Side-chain swaps in a minibinder against UPF0178 protein C4518_17250

A lysine projecting from a loop, next to a helix lined with valine and leucines, marks the binding site on the bacterial UPF0178 protein C4518_17250. The binder is a helical protein of 70 residues. Every structure and binding outcome described here comes from prediction, and none has been measured.

Target sequence: MLHIFVDADACPVKQEVYRVASRYSLDVTLVANARMRIPDERGIKLQIVNNGTNAADDWIVEHVQPLDIVVTADIPLASRCLKKGARAIRPTGKPFTENNIGDTLAVRDLLSDLRGAGEITGGPPPLKRQDRSRFLQQLDEMIQSILRNPLNTTNKEQGPSDEWTSQ

Starting binder: QEDFLEREELERLYEEFRRLAGPEDERQLRIVERFLEEEYDPDDDEDYYNLLQILRALIKAAERRRRRRQ

Modelled complex:
């Protein structure tokens, strides 16, 4: 069943995730290093992890399954999840894809290098209200694509034909 | 509209950097070129902002190197 994982410590769109997940009756696990308030609803869970540097990332990668969705802005986490056949989406609503993840990382590394050298002094733009609407629309579209897409056949064994195998 | 003009501005800045660039800039040129061609999203203000900052910084650095050599 499709499951949504949220890297919760820095996610500004938790309410939007709950809204869309409720619409499709999908389970949500928020992963965080500290206790936080979550809705008292069936299917919404908080997983608390250690304060280790990558503990939330490691937990999510360990539990994510093919076609699950991960909400994160963290490029290394998204890359690891994509390699497991999951989908990944930014809080802005822009999906991570295998095509864009390498180029996205290269741009972020270049930005970091230029900032470290003092060539860039601005911070990232703030999340705007229109970004929340885009996130809702894009997450909804991503879920619909997964639920309607026959890609579910990629993980299916040849069920009846396995009968001839030994044992 | 504004998204169309933003992309044109980034492409113009890319070409300006390309003209100023030396061999030491080839990786940065490829990174920016590939992102503009493959991943740039006109509906994502972050993409425009990030590339604008990158290209302005790269042009300024290339101009400084040229002045030092001259």
């Amino acid at each position: 069943m499709l499951h949504i994982f949220v890297d919760a410590d820095a996610c500004p769109v938790k309410q939007e995730v709950y809204r869309v997940a409720s619409r499709y009756s999908l389970d949500v696990t928020l992963v965080a290093n500290a206790r936080m308030r979550i809705p008292d609803e069936r299917g919404i869970k908080l997983q608390i992890v250690n304060n280790g540097t990558n503990a939330a990332d490691d937990w999510i990668v360990e539990h994510v399954q093919p076609l699950d969705i991960v909400v994160t802005a963290d490029i290394p986490l998204a890359s690891r999840c994509l390699k497991k056949g999951a989908r990944a989406i930014r809080p802005t609503g822009k999906p991570f894809t295998e095509n864009n993840i390498g180029d996205t990382l290269a741009v972020r590394d270049l930005l970091s290098d230029l900032r470290g050298a003092g060539e860039i002094t601005g911070g990232p733009p703030p999340l705007k209200r229109q970004d929340r609407s885009r996130f809702l629309q894009q997450l909804d579209e991503m879920i619909q694509s997964i639920l309607r897409n026959p890609l579910n056949t990629t993980n299916k064994e040849q069920g009846p034909s396995d009968e001839w195998t030994s044992q | 509209q504004e998204d169309f003009l933003e992309r044109e501005e980034l492409e113009r800045l890319y070409e300006e950097f390309r003209r100023l660039a030396g061999p030491e800039d080839e990786r940065q040129l490829r990174i920016v070129e590939r992102f503009l061609e493959e991943e740039y999203d006109p509906d994502d203000d972050e993409d425009y902002y990030n590339l604008l900052q990158i290209l302005r910084a790269l042009i300024k650095a290339a101009e400084r190197r040229r002045r030092r050599r001259q």

The binder's second and third helices cover the target's V107, L110, L111 and L114, while the acidic stretch joining them faces the lysine, K94, and nearby R134. Swaps always refer to the binder, and each round is built on and compared with the best design so far.

Round 1 makes D41N and Y49F. D41 lies against the target's K94 and forms a salt bridge with R134; Y49 rests on P125 and hydrogen-bonds to the G123 backbone. The variant ranks worse and cannot be placed reliably on the target. Losing the charge, the hydroxyl or both may be responsible.

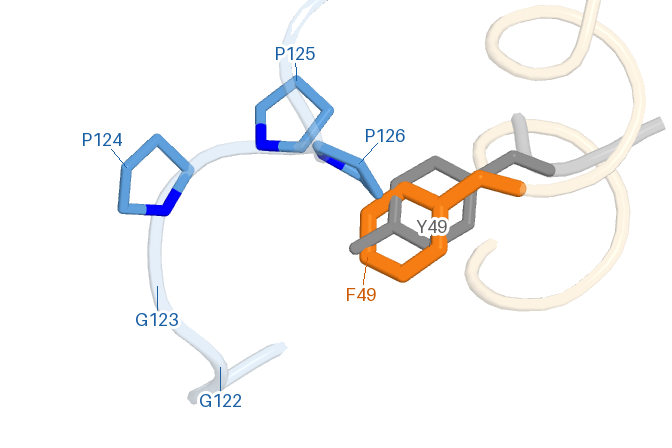
Y49F near target G123 and P125, with the old side chain gray, the new one orange and target residues blue. These views use one predicted model apiece and draw its polar contacts as dashes; a bond that most other predictions lack is treated as absent in the text.

Round 2 pairs E38H, where the glutamate grazes the target's D103, with E46L, at a position without lasting contact. The rank is essentially unchanged, and the starting design stays. H38 makes a backbone hydrogen bond with target N100 and L46 meets L127, but the binder's Y49 loses its bond to G123. These gains and losses may cancel.

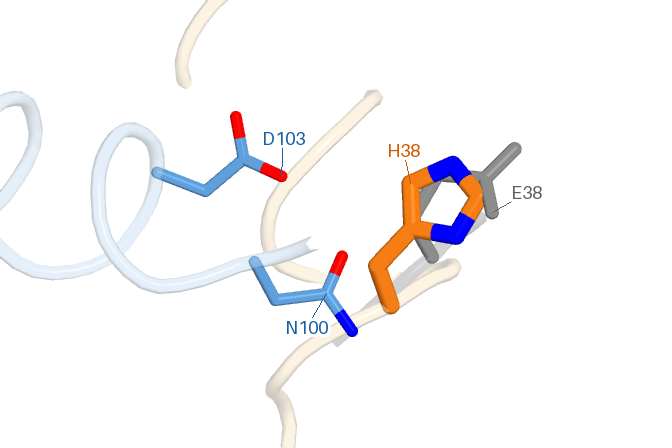
E38H beside target N100 and D103.

Round 3 combines I31F, R34I, E38D and D43G. In the second helix, I31 sits against the target's A106 and V107, R34 pairs with D103, and E38 brushes it; loop residue D43 brushes R134. The swaps are predicted to impair binding severely, leaving no dependable complex. An oversized ring at 31 and the missing salt bridge are plausible causes.

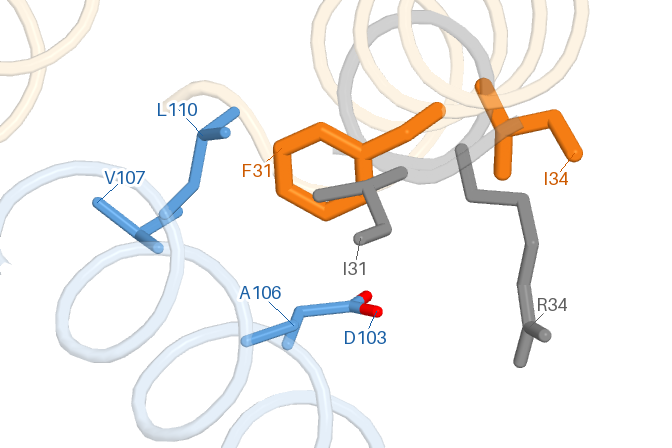
I31F and R34I facing target D103, A106 and V107.

Round 4 tries E39F, D41G, Y49F and L58A. E39 hydrogen-bonds to the target's N100 and, through backbone, to K94. D41 pairs with R134, Y49 binds the G123 backbone, and L58 touches L114. This design ranks far worse, with its placement uncertain. Polar links and nonpolar bulk disappear together, so no single swap can be blamed.

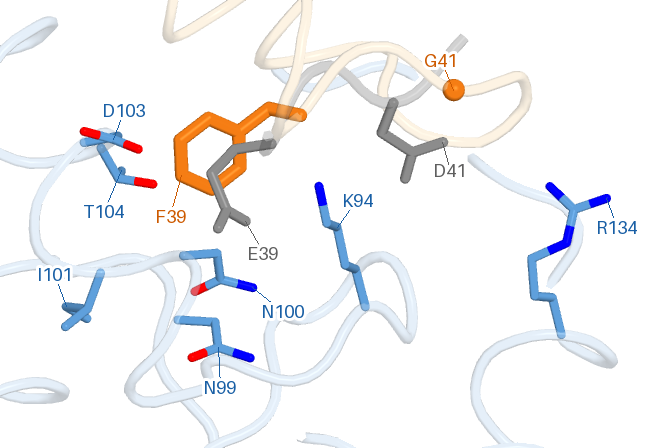
E39F and D41G near target K94, N100 and R134.

Round 5 introduces I31P, D44T, Y49I and Q53K. I31 covers the target's A106 and V107, D44 skims T92, K94 and R134, Y49 lies by G123 and P125, and Q53 meets I120. Predicted binding is greatly impaired, and no reliable arrangement emerges. Proline probably disrupts the second helix, and isoleucine lacks the reach of tyrosine.

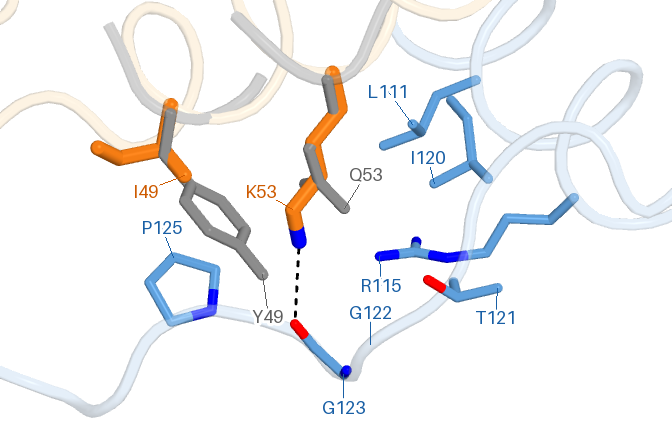
Q53K and Y49I by target I120, G123 and P125.

Round 6 applies E38D, D43I, D45G and R64Q. E38 and D43 lightly touch the target's D103 and R134, while D45 and R64 form salt bridges with K128 and E119, respectively. The variant ranks about level and is not kept. I43 settles against R134, G45 grazes R129, and D38 and Q64 hold no contact. The lost bridges seem dispensable, perhaps because exposed charges are well satisfied by water.

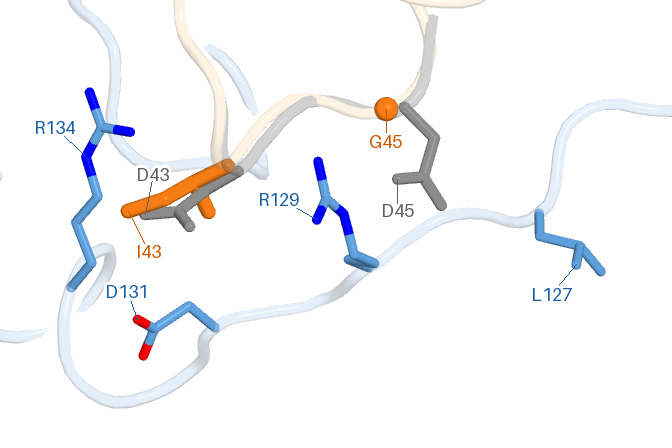
D43I and D45G near target R129 and R134, with the old binder overlaid on the new pose.

Round 7 swaps in R34F and E39K. The old arginine pairs with the target's D103, and the glutamate bonds to N100 and K94. The result ranks far worse and yields no trustworthy pose. Phenylalanine cannot answer the charge of D103, and a lysine at 39 apparently fails to substitute.

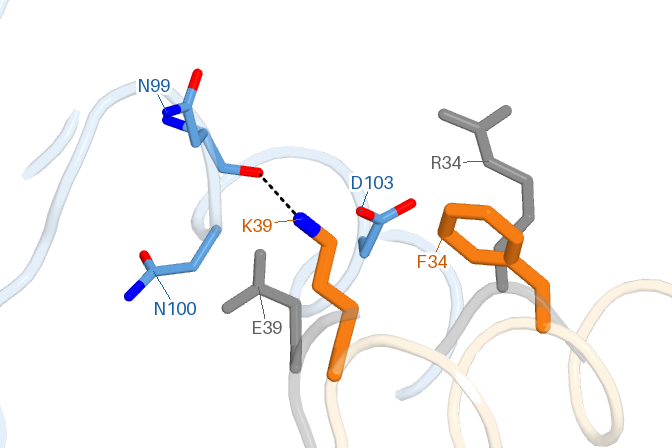
E39K and R34F opposite target N100 and D103.

Round 8 tests I54Q and R64N. I54, in the third helix, nestles among the target's L110, L111 and L114, and R64 pairs with E119. A large loss of binding is predicted, with the complex poorly defined. Since round 6 tolerates losing R64, suspicion falls on the polar glutamine, which would be buried among leucines that offer it no hydrogen-bond partner.

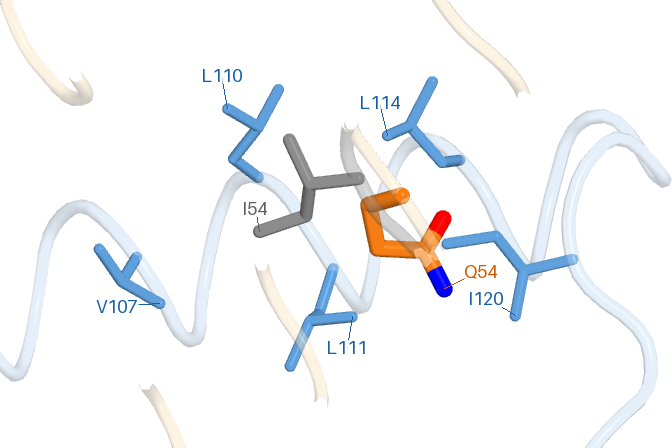
I54Q among target L110, L111 and L114, with the variant overlaid on the earlier design's pose.

Round 9 makes E46D and L58M. E46 has no regular partner, whereas L58 leans on the target's L114. Though conservative, the pair ranks worse. D46 grazes K128, M58 still reaches L114, and the binder's Y49 gives up its bond to G123. Round 2 loses that bond without penalty, so the contacts do not fully explain the drop.

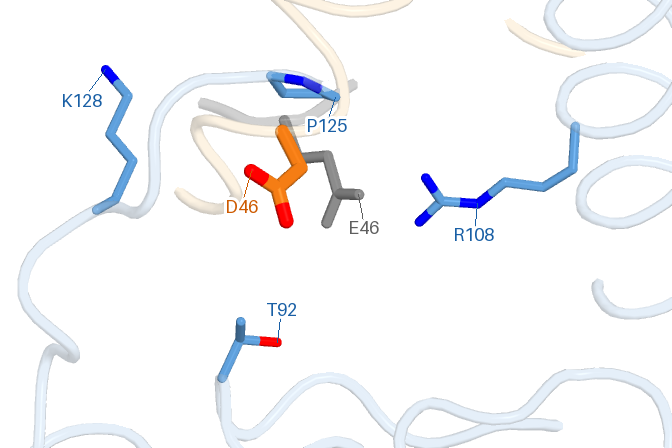
E46D near target P125 and K128.

Round 10 brings together E39F, D41P, N50E and A57Y. E39 and D41 engage the target's K94, N100 and R134; N50 touches L111; and A57 fits against L114, E119 and I120. The swaps are predicted to impair binding heavily, and the binder has no dependable position. Tyrosine may overfill the alanine's space, compounding the loss of polar links.

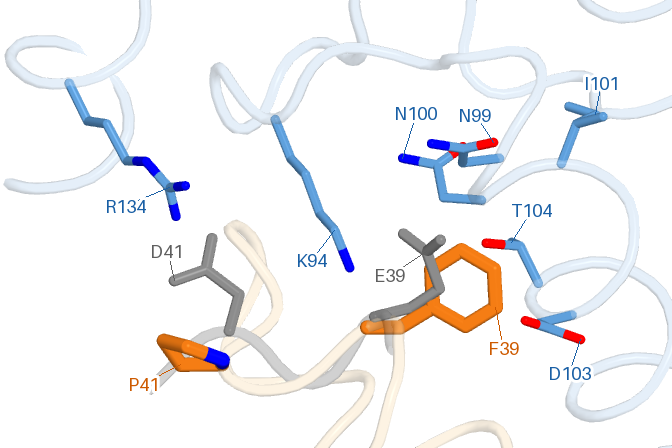
E39F and D41P near target K94, N100 and R134, with the variant overlaid on the earlier design's pose.

Round 11 tries I31W, over the target's A106 and V107, and I54M, among L110, L111 and L114. The variant ranks far worse and cannot be positioned with confidence. Both replacements are hydrophobic, which suggests that this surface also selects for shape.

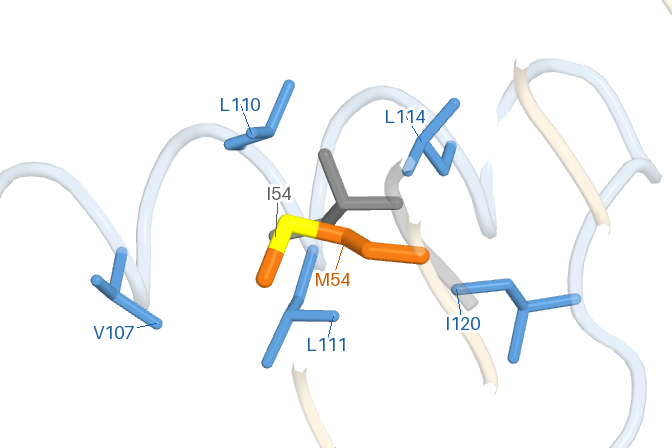
I54M facing target L110, L111 and L114.

Round 12 combines E39P, Y49Q, L51A and L58H. The original residues contact, in order, the target's K94 and N100, G123 and P125, V107, and L114. Predicted binding suffers badly, and no credible pose remains. Stripping away an aromatic ring and both leucines probably uncovers the nonpolar surface, and proline may distort the second helix.

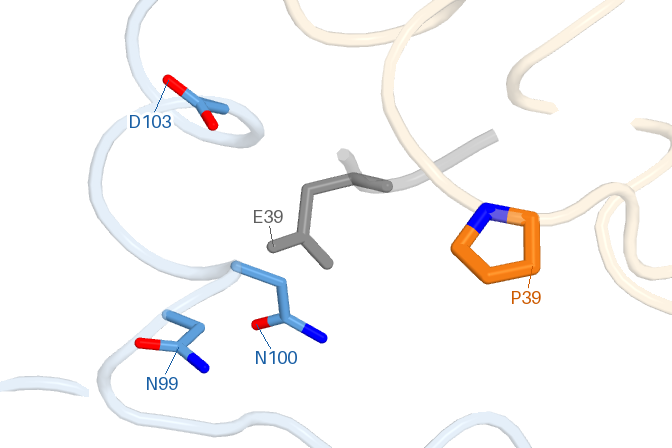
E39P by target N100 and D103, with the variant overlaid on the earlier design's pose.

Round 13 pairs E39T with A61I. E39 bonds to the target's N100 and K94, while A61, late in the third helix, makes no lasting contact. The pair is predicted to improve binding and becomes the best design so far. T39 lies against N100 and hydrogen-bonds to D103, I61 reaches E119, and the binder's E46 gains a salt bridge with K128. A small hydroxyl side chain may suit acidic D103 better than glutamate does, though the added bulk at 61 could matter as much.

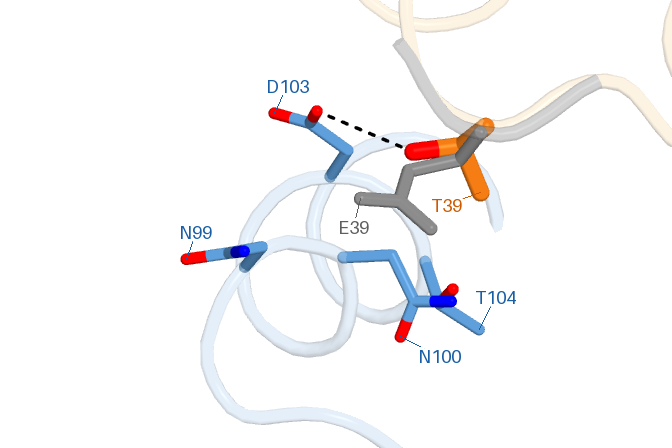
E39T beside target N100 and D103.

Round 14, now carrying T39 and I61, makes A57G and R64N. A57 touches the target's L114 and E119, and R64 pairs with E119. The rank hardly moves, so the round 13 design stays. G57 only skims E119 and N64 has no steady partner. Elsewhere, D45 replaces E46 in pairing with target K128, and L51 leaves V107. The bridge from 64 again looks optional.

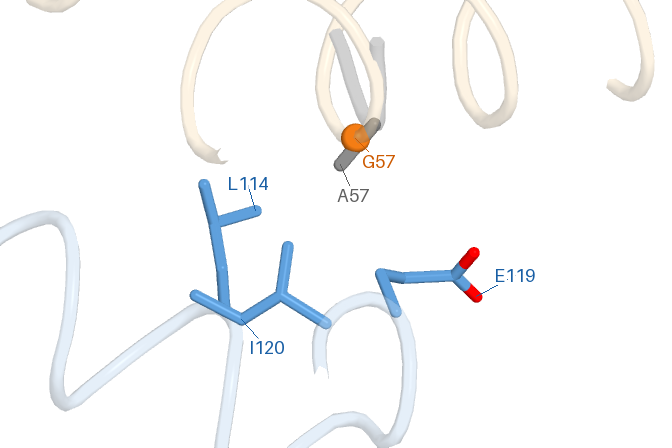
A57G near target L114, E119 and I120.

Round 15 tests I54W and L58I. I54 contacts the target's L110, L111 and L114, and L58 shares L114. This variant ranks far worse. W54 meets the same leucines, but I58 loses contact and E46 parts from target K128, while the binder's I31, Y49 and A57 pick up L110, P124 and I120. The large ring may shift the helix into a poorer fit despite these additions.

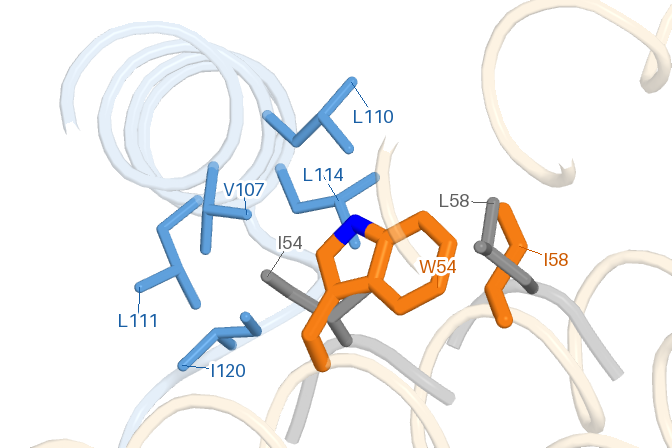
I54W and L58I against target L110, L111 and L114.

Round 16 introduces I31W, R34H, E38K and T39H. I31 covers the target's A106 and V107; R34, T39 and, faintly, E38 meet D103, with T39 also touching N100. The set is predicted to impair binding sharply. W31 extends to L110 and H39 bonds to D103 and the N99 backbone, but H34 loses the salt bridge and K38 has no partner. The binder's F35, E46 and Y49 lose T104, K128 and P125, respectively, suggesting that the bulkier rings unseat their neighbors.

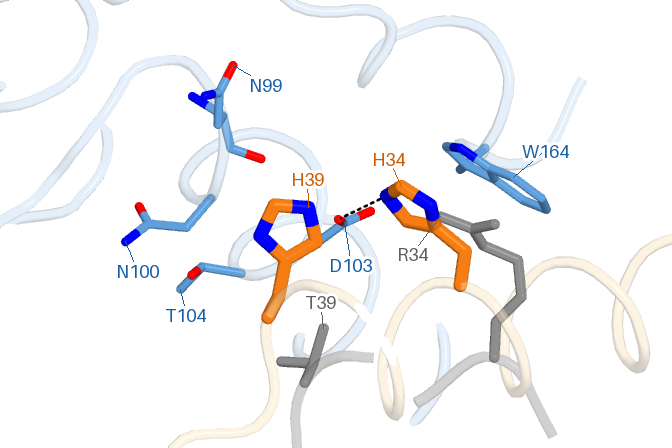
T39H and R34H near target N99, N100 and D103.

Round 17 applies E38N, D45P, E46L and K60R. E38 grazes the target's D103, E46 pairs with K128, and neither D45 nor K60 holds a contact. The variant ranks far better, and all four swaps are carried forward. N38 still only grazes D103, P45 rests on D131, L46 lies against R90 and P124, and R60 binds E119 through both its charge and its backbone. The binder's D43 and D44 also engage R134 and T92, and T39 closes on D103, although A57 leaves E119. Proline may steady the start of the third helix, and arginine's broad tip suits E119. E46L brings no net gain in round 2, so any benefit from it probably depends on context.

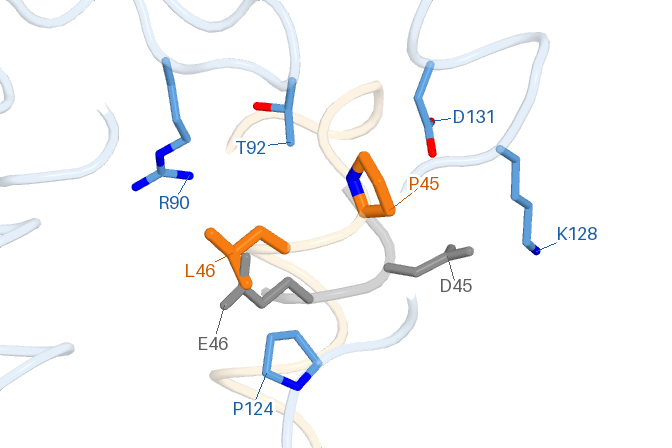
E46L and D45P near target R90, P124 and D131.

Round 18 makes V32I, F35L, D44S and D47V. V32 brushes the target's L110, and F35 spans D103, T104 and V107. D44 now pairs with R90 and bonds to T92, while D47 pairs with R90 and K94. A steep loss of binding is predicted, with no reliable complex. Removing both acids likely leaves the basic patch poorly matched, and the smaller residue at 35 may contribute.

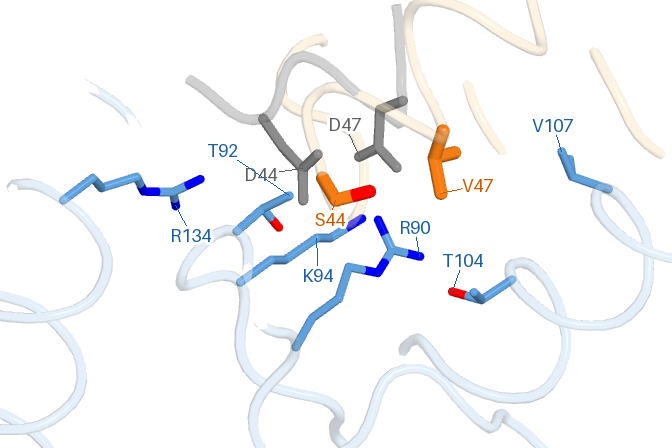
D44S and D47V near target R90, T92 and K94, with the variant overlaid on the earlier design's pose.

Round 19 tries F35Q and Q53F. F35 lies across the target's D103, T104 and V107, and Q53 touches I120. The pair ranks far worse. Q35 retains only V107, while F53 reaches I120 and G122. The binder's T39 and D47 loosen against D103 and K94, and Y49 loses its bond to G123, though I31 and A57 gain L110 and E119. The ring at 35 may support the surrounding contacts, but disturbance from F53 cannot be excluded.

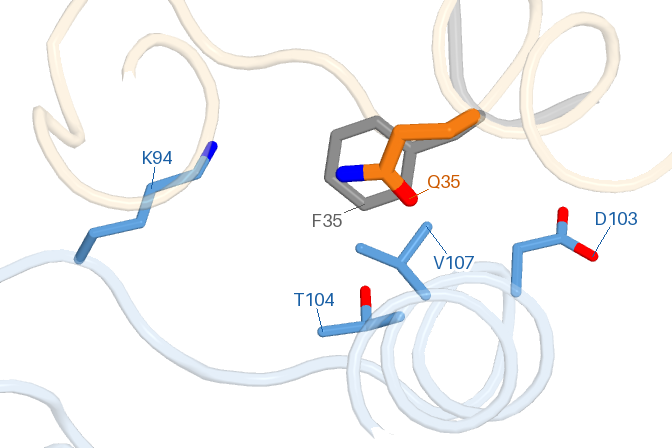
F35Q facing target D103, T104 and V107.

The best design overall is that of round 17, carrying E38N, E39T, D45P, E46L, K60R and A61I. It ranks far better than the start, and its interface is predicted with confidence.

Final binder: QEDFLEREELERLYEEFRRLAGPEDERQLRIVERFLENTYDPDDPLDYYNLLQILRALIRIAERRRRRRQ

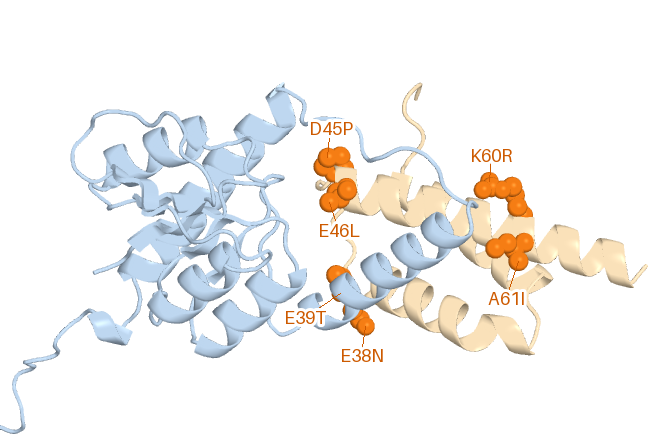
The final complex, with the target pale blue, the binder pale orange and side chains changed from the start as orange spheres.

Because swaps always come in groups, each position's role is an inference. The predictions favor a close-fitting nonpolar core against the target's helix: binder I31 on A106 and V107, aromatic F35 on T104 and V107, and I54 and L58 on the leucines, with a small residue at 57. Around it they favor aspartates at 41, 44 and 47 for the target's R90, K94 and R134, and arginine at 34 with threonine at 39 for D103. Proline at 45, leucine at 46 and tyrosine at 49 suit the region around target P124, P125 and D131, while R60 and I61 suit E119. Binder positions 38 and 64 appear more forgiving. The predictions argue against large rings at 31 or 54, polar replacements in the core, proline within the second helix, and removal of the charges facing D103 or the basic patch.